Client: The target is a transcriptional regulator from Dyadobacter, possibly a single domain of it: MERSITKIFNRILIDRRVRIWHVGTYLALVLLWDKNRQSSPFQVTRRMIMQMSRAKSPSTYHKHLKELEIFGYIKYLPSYHPKQGSKVWLVESKAN

The starting design is a 93-residue minibinder: DYFDDPYGQLAAYLEDLEEADLSSEEALQAMLTAIDFAKRAYDETAEKVAAAEAAGVSDDDEELRINRQILSNDKEPIEFNEREYEKYKASLQ

Computed backbone of the complex, before any changes:
Amino acid sequence: MERSITKIFNRILIDRRVRIWHVGTYLALVLLWDKNRQSSPFQVTRRMIMQMSRAKSPSTYHKHLKELEIFGYIKYLPSYHPKQGSKVWLVESKAN
Amino acid sequence: DYFDDPYGQLAAYLEDLEEADLSSEEALQAMLTAIDFAKRAYDETAEKVAAAEAAGVSDDDEELRINRQILSNDKEPIEFNEREYEKYKASLQ
Repeated sequence: MERSITKIFNRILIDRRVRIWHVGTYLALVLLWDKNRQSSPFQVTRRMIMQMSRAKSPSTYHKHLKELEIFGYIKYLPSYHPKQGSKVWLVESKAN
Repeated sequence: DYFDDPYGQLAAYLEDLEEADLSSEEALQAMLTAIDFAKRAYDETAEKVAAAEAAGVSDDDEELRINRQILSNDKEPIEFNEREYEKYKASLQ
């Protein structure tokens, strides 16, 4: 557990593609993962992500989520069902 | 900003739905609308990739690589939500 968490943060902090807003969004997702008993996938709502990441608009947090997915830190499966949350997987240390 | 970004339009729409008190029929229609936004965003990204390829843009170009990854990743959400739509529709009959 502890080594996994340390490795997750170490990788993102040295990634030259990553900006501060990616780190903020990733931190929010790690906290939600922990709140959900460290399960993968875990469910999130868009409101929870926006509030915790301090994103100012829906398009901003969506862009940041997609960038995190492209960079290999998460998998994100959005639900379009109004009463269901979206699913997020935290992706551990993977080569390209 | 998000008016000209189809993925931003999808995100804004979905945020509004999380706060709405929708009937089952309204929720079904909302899912179809979101799927349509997602398909339009996918198609626009595919057009960008096609244009870059036709122009001879290098495979190492960062924007081309990102857009190709978006296409690789974003078909699954559309197909997943189409299946979820059919499942939800069936559960109401």

Where does it sit?

Consultant: Its three helices cover a site that includes the target's helical residues Arg46, Arg47, His62, Lys66 and Ile70, strand residue Leu77, and the loop from Pro78 to Gln84. All structures and outcomes here come from a structural model, so they are plausible but unverified predictions.

Client: What does Phe80Tyr do in the binder's third helix?

Consultant: It is predicted to be neutral. Either ring rests on the target's Leu77, and the hydroxyl finds no evident partner. The starting design remains the running best.

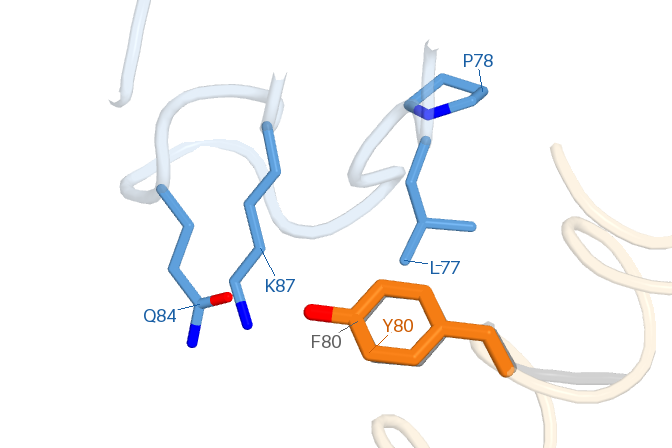
Phe80Tyr near target Leu77 and Pro78, with the old side chain gray, the new one orange and target residues blue. Each close-up shows one of several predicted models, with close polar atoms joined by dashes; the text counts only contacts that most of the models share.

Client: And its neighbor, Asn81Val?

Consultant: This candidate is expected to be a far weaker binder. Asparagine hydrogen-bonds to the backbone of target Pro78 and Tyr80. Valine's side chain cannot, which may be why the model finds no convincing placement for the binder.

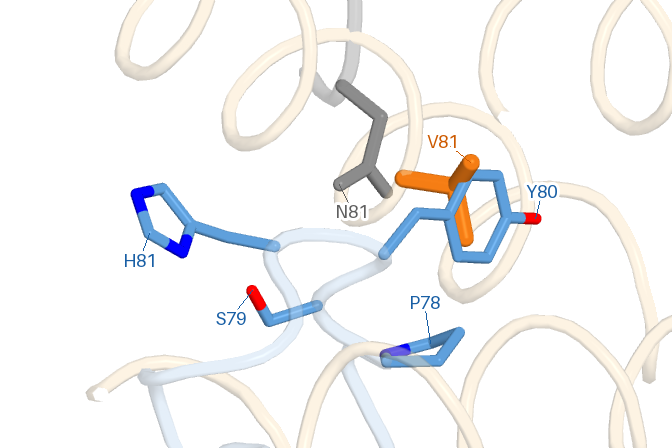
Asn81Val laid onto the earlier pose, beside target Pro78, Ser79 and Tyr80.

Client: What about Ala12Arg, in the first helix?

Consultant: It is predicted to be tolerated, without benefit. Both side chains only graze the target's Pro58, so the charge has little to act on.

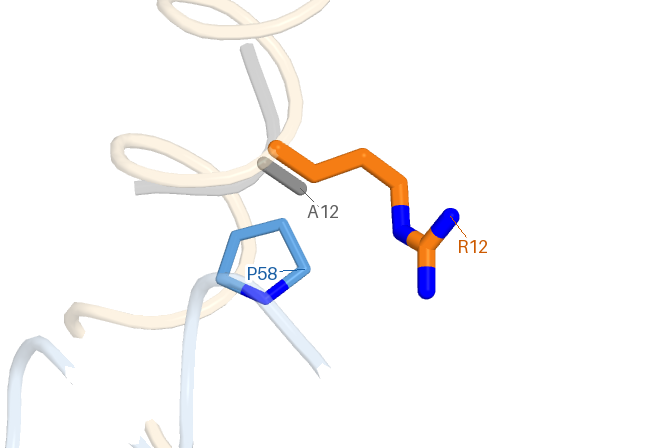
Ala12Arg beside target Pro58.

Client: Suppose Phe80Tyr is paired with Tyr88Phe, also in the third helix?

Consultant: The pair is predicted to be neutral. The rings still meet target Leu77 and His81 respectively, suggesting that ring contact matters more than the hydroxyls.

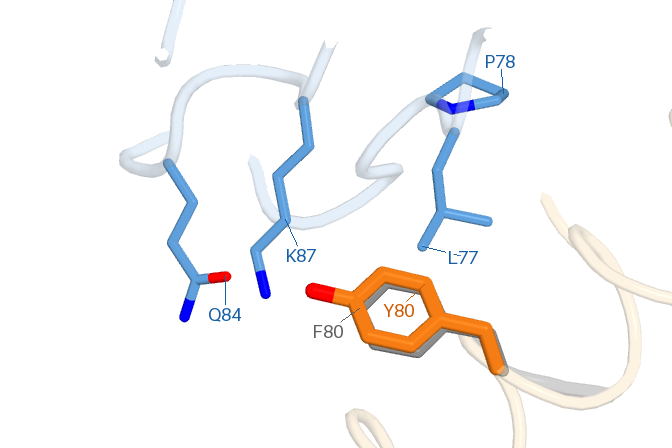
Phe80Tyr near target Leu77 and Pro78.

Client: And Tyr2Ala, in the binder's opening loop?

Consultant: Predicted binding is essentially unchanged. Neither residue holds a lasting contact with the target in this design.

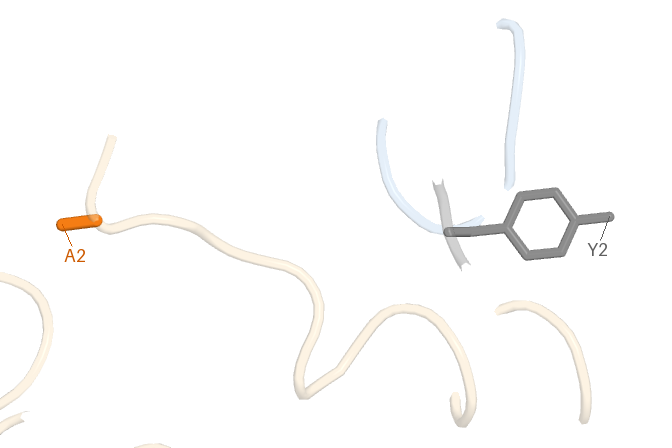
Tyr2Ala, with the old binder laid onto the new pose and no target residue close enough to draw.

Client: How does Glu18Ala, in the first helix, fare with Phe80Tyr?

Consultant: Together they are predicted to be tolerated, with no gain. Glutamate forms a salt bridge with target Arg46 and hydrogen-bonds to the backbone of Arg46 and Arg47. Alanine gives these up, while the binder's Tyr80 stays on target Leu77. The contacts do not explain why the loss costs so little.

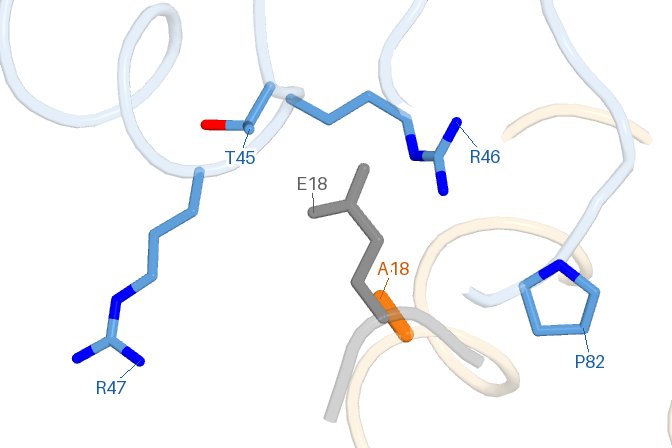
Glu18Ala near target Arg46, Arg47 and Pro82.

Client: What of Leu14Gln, in the same helix?

Consultant: Neutral is the prediction. Glutamine lies against target Arg46 and Tyr80 as leucine does, so a polar chain of similar size seems to serve.

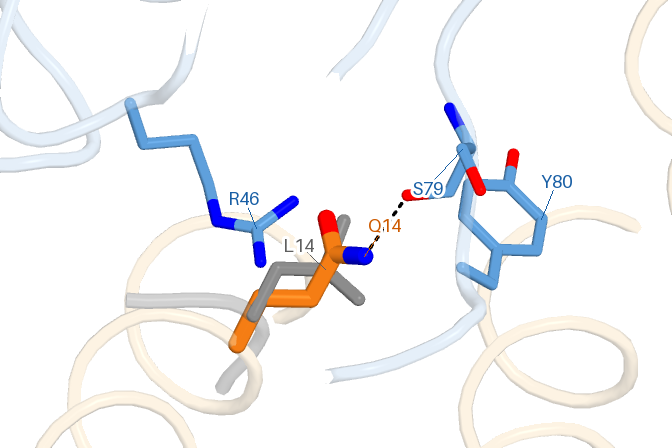
Leu14Gln beside target Arg46 and Tyr80.

Client: And Asp74Gly, in the third helix?

Consultant: It is predicted to be severely damaging, and no reliable complex emerges. Aspartate pairs with target Lys66, despite the like charge of target Glu69 nearby. Glycine removes that salt bridge and may also loosen the helix.

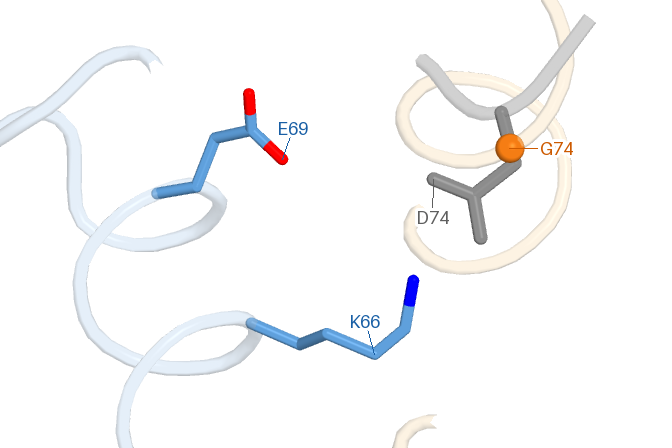
Asp74Gly laid onto the earlier pose, near target Lys66 and Glu69.

Client: What about Tyr7Phe in the opening loop, with Ala34Phe in the second helix?

Consultant: This candidate is expected to be a weaker binder. Tyrosine only brushes target His62, whereas phenylalanine lies against His62 and Lys66. Binder position 34 still meets target Tyr80, but binder Ala27 loses target Pro82. The larger ring at 34 may crowd the loop, though neither mutation is isolated.

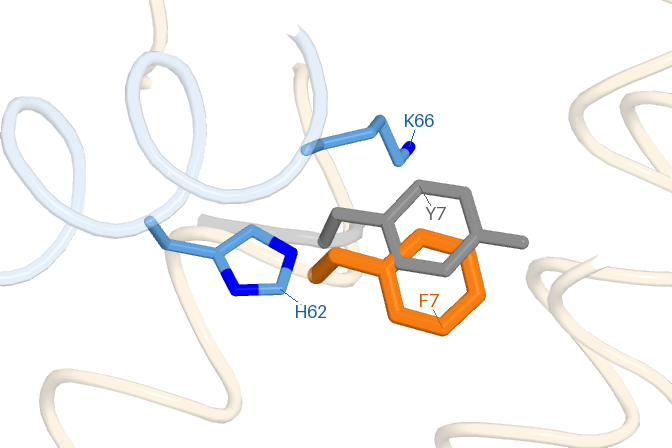
Tyr7Phe beside target His62 and Lys66.

Client: And Tyr7Asp with Ala27Ser, in the second helix?

Consultant: The pair is predicted to be beneficial and becomes the running best. Where tyrosine makes a glancing contact, aspartate hydrogen-bonds to target His62 and forms a salt bridge with Lys66. Serine keeps alanine's contact with target Pro82. The new charge pairing is a plausible cause, but the two mutations share the credit.

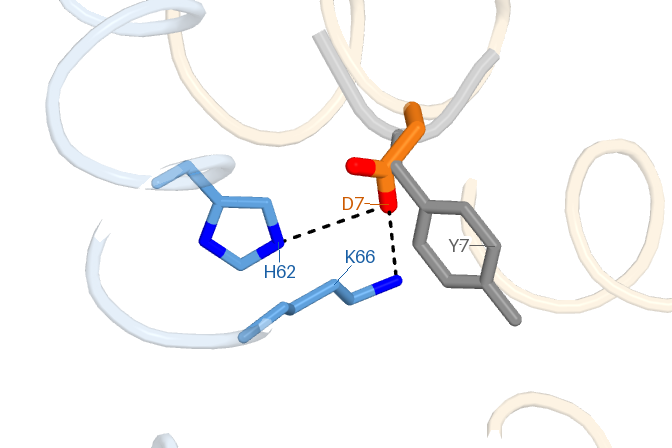
Tyr7Asp beside target His62 and Lys66.

Client: On that design, what do Asn81Met and Tyr88Val do?

Consultant: They are predicted to be strongly deleterious, leaving the binder without a dependable position. Methionine, like valine earlier, cannot reproduce asparagine's bonds to the target backbone, and valine at 88 removes the ring against target His81. Either loss could contribute.

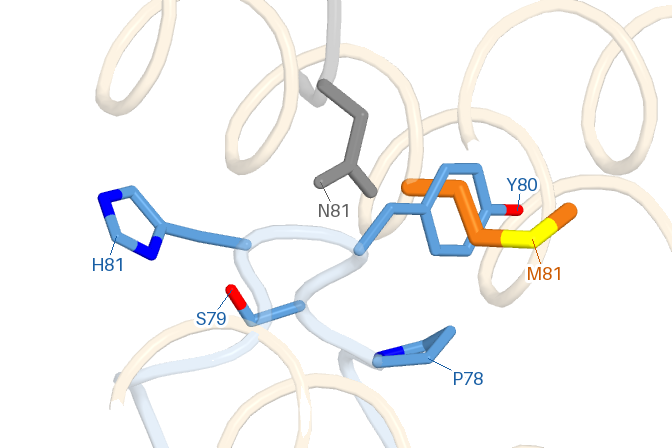
Asn81Met laid onto the earlier pose, beside target Pro78, Ser79 and Tyr80.

Client: And Tyr88Phe alone?

Consultant: It is predicted to be neutral. Phenylalanine keeps the contact with target His81, so the hydroxyl appears dispensable.

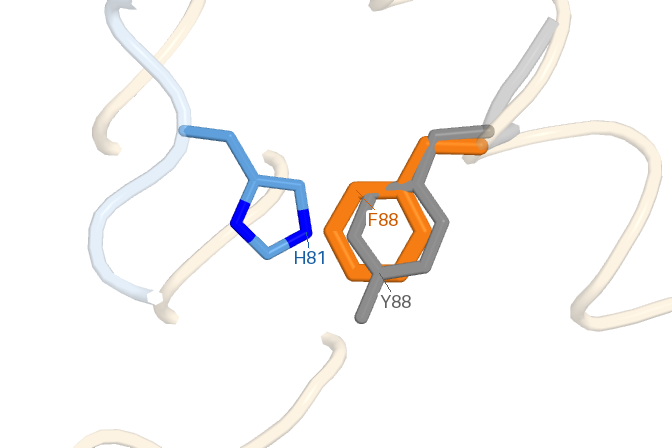
Tyr88Phe beside target His81.

Client: What does Phe80Tyr do in this background?

Consultant: Here it is predicted to be advantageous, and it joins Tyr7Asp and Ala27Ser in the running best. The ring still sits on target Leu77. Elsewhere, binder Asp5 gains a salt bridge with target Lys66, and binder Glu15 with target Arg46. The local contacts do not explain why a previously neutral mutation now helps.

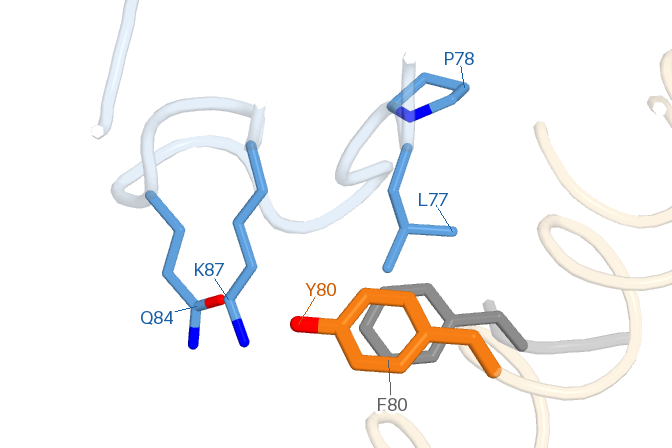
Phe80Tyr near target Leu77 and Pro78.

Client: How about Ala12Gly with Ser23Asn, in the loop after the first helix?

Consultant: A weaker binder is expected. Neither position has a firm target contact before or after, although glycine skims target Pro58. Binder Glu15 loses its salt bridge with target Arg46. Glycine may destabilize the first helix, but the asparagine cannot be ruled out.

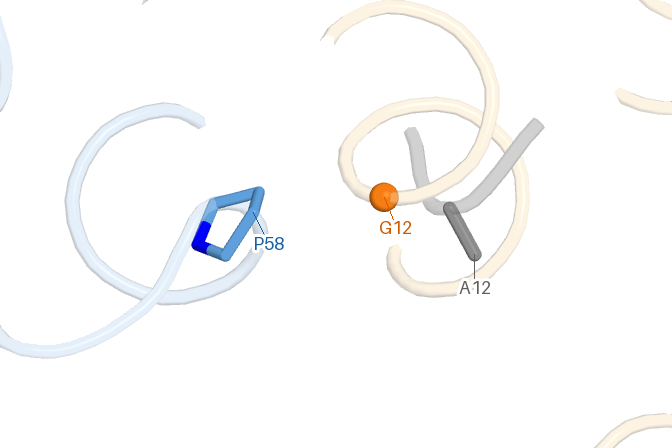
Ala12Gly beside target Pro58.

Client: And Ser24Asp, in the second helix?

Consultant: It is predicted to be tolerated, and the running best stays as it is. Neither side chain engages the target, so the added charge has no partner there.

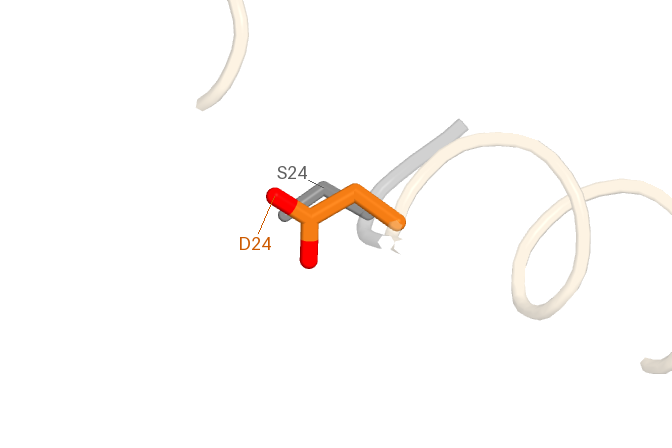
Ser24Asp, with no target residue close enough to draw.

Client: What about Ala34Leu?

Consultant: This candidate is expected to be a much weaker binder. Leucine still touches target Tyr80, but the binder's opening loop loses contacts, including Asp5's salt bridge with target Lys66. Extra bulk probably shifts the binder, which would also fit the earlier candidate carrying Ala34Phe.

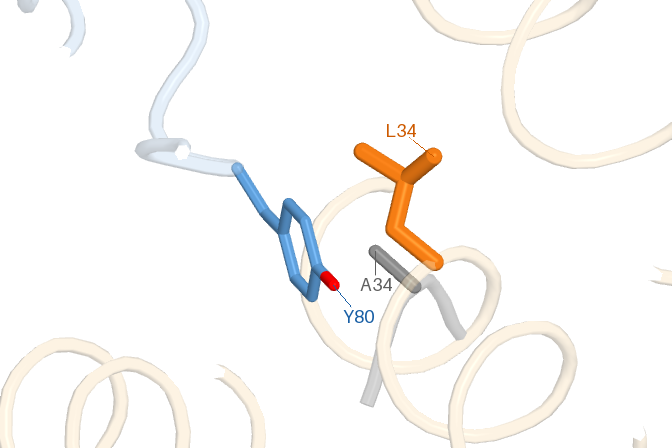
Ala34Leu against target Tyr80.

Client: And Asn73Lys, in the third helix?

Consultant: The mutation is predicted to be deleterious. Asparagine rests against target Glu69; lysine also reaches target Ile70 but forms no salt bridge with the glutamate. Binder Tyr2 and Phe3 lose their contacts with target Glu67, so the longer chain may displace the opening loop.

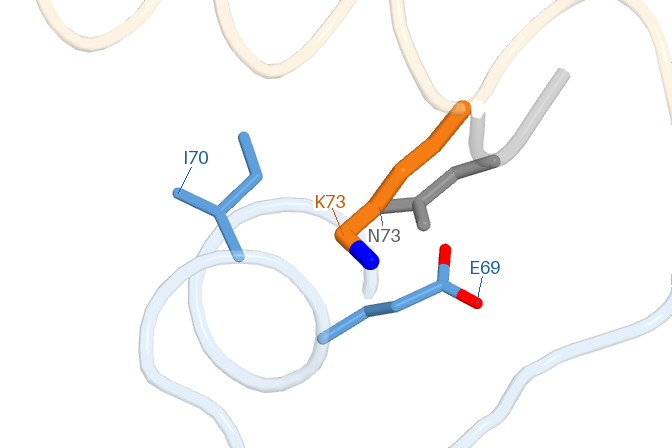
Asn73Lys beside target Glu69 and Ile70.

Client: What happens with Ala11Leu and Glu18Arg, both in the first helix?

Consultant: They are predicted to be highly damaging. Leucine keeps alanine's contact with target His62. Arginine abandons glutamate's bonds to target Arg46 and Arg47, and hydrogen-bonds to the backbone of target Gln84 instead. Since alanine at 18 is tolerated in an earlier candidate, charge repulsion or crowding at 11 seems likelier than the lost bonds alone.

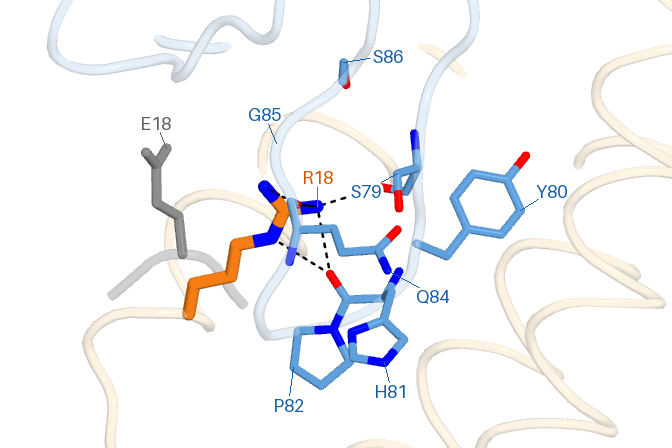
Glu18Arg near target Pro82 and Gln84.

Client: And Ala38Trp, in the second helix?

Consultant: Expect a far weaker binder. Alanine fits against target Tyr80, while tryptophan also extends to target Lys66. Binder Asp5 loses its salt bridge to that lysine, and binder Asp7 its hydrogen bond to target His62, suggesting that the large ring disrupts this polar patch.

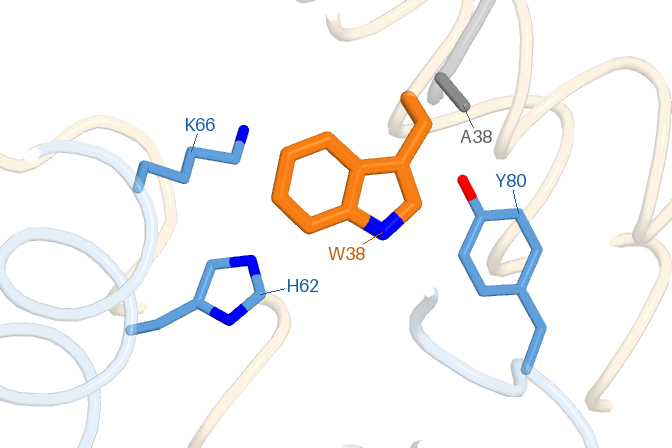
Ala38Trp among target His62, Lys66 and Tyr80.

Client: Which design comes out best overall?

Consultant: The one carrying Tyr7Asp, Ala27Ser and Phe80Tyr. It has a confidently modelled interface and is expected to be a stronger binder than the start: DYFDDPDGQLAAYLEDLEEADLSSEESLQAMLTAIDFAKRAYDETAEKVAAAEAAGVSDDDEELRINRQILSNDKEPIEYNEREYEKYKASLQ

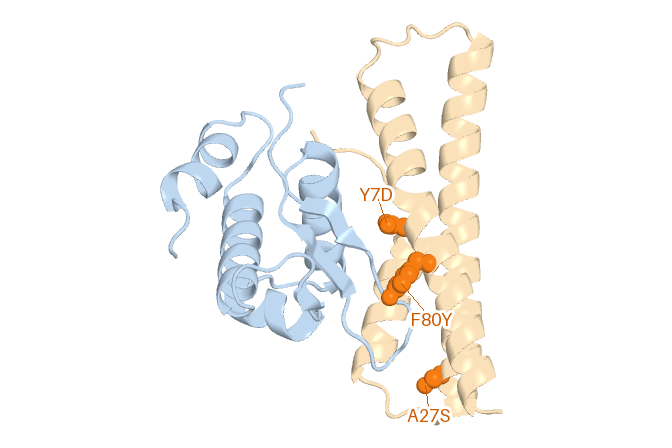
The final complex, with the target pale blue, the binder pale orange and side chains that differ from the start as orange spheres.

Client: So what does this target want from a binder?

Consultant: The predictions favor close packing around the target's Tyr80 loop, with asparagine at binder position 81 to bond to its backbone and small residues at 34 and 38 to leave room for its ring. They favor acidic side chains facing the target's basic patches: binder Asp5, Asp7 and Asp74 toward Lys66, and binder Glu15, Glu18 and Glu19 toward Arg46 and Arg47, though Glu18 appears dispensable. Aromatic rings suit binder positions 80 and 88, against target Leu77 and His81, with tyrosine preferred at 80 in the final background.

They disfavor bulk at binder positions 34 and 38, a hydrophobic replacement at 81, glycine at 74 and lysine at 73. Arginine at 18, leucine at 11 and glycine at 12 are also suspect, though each appears only alongside another mutation.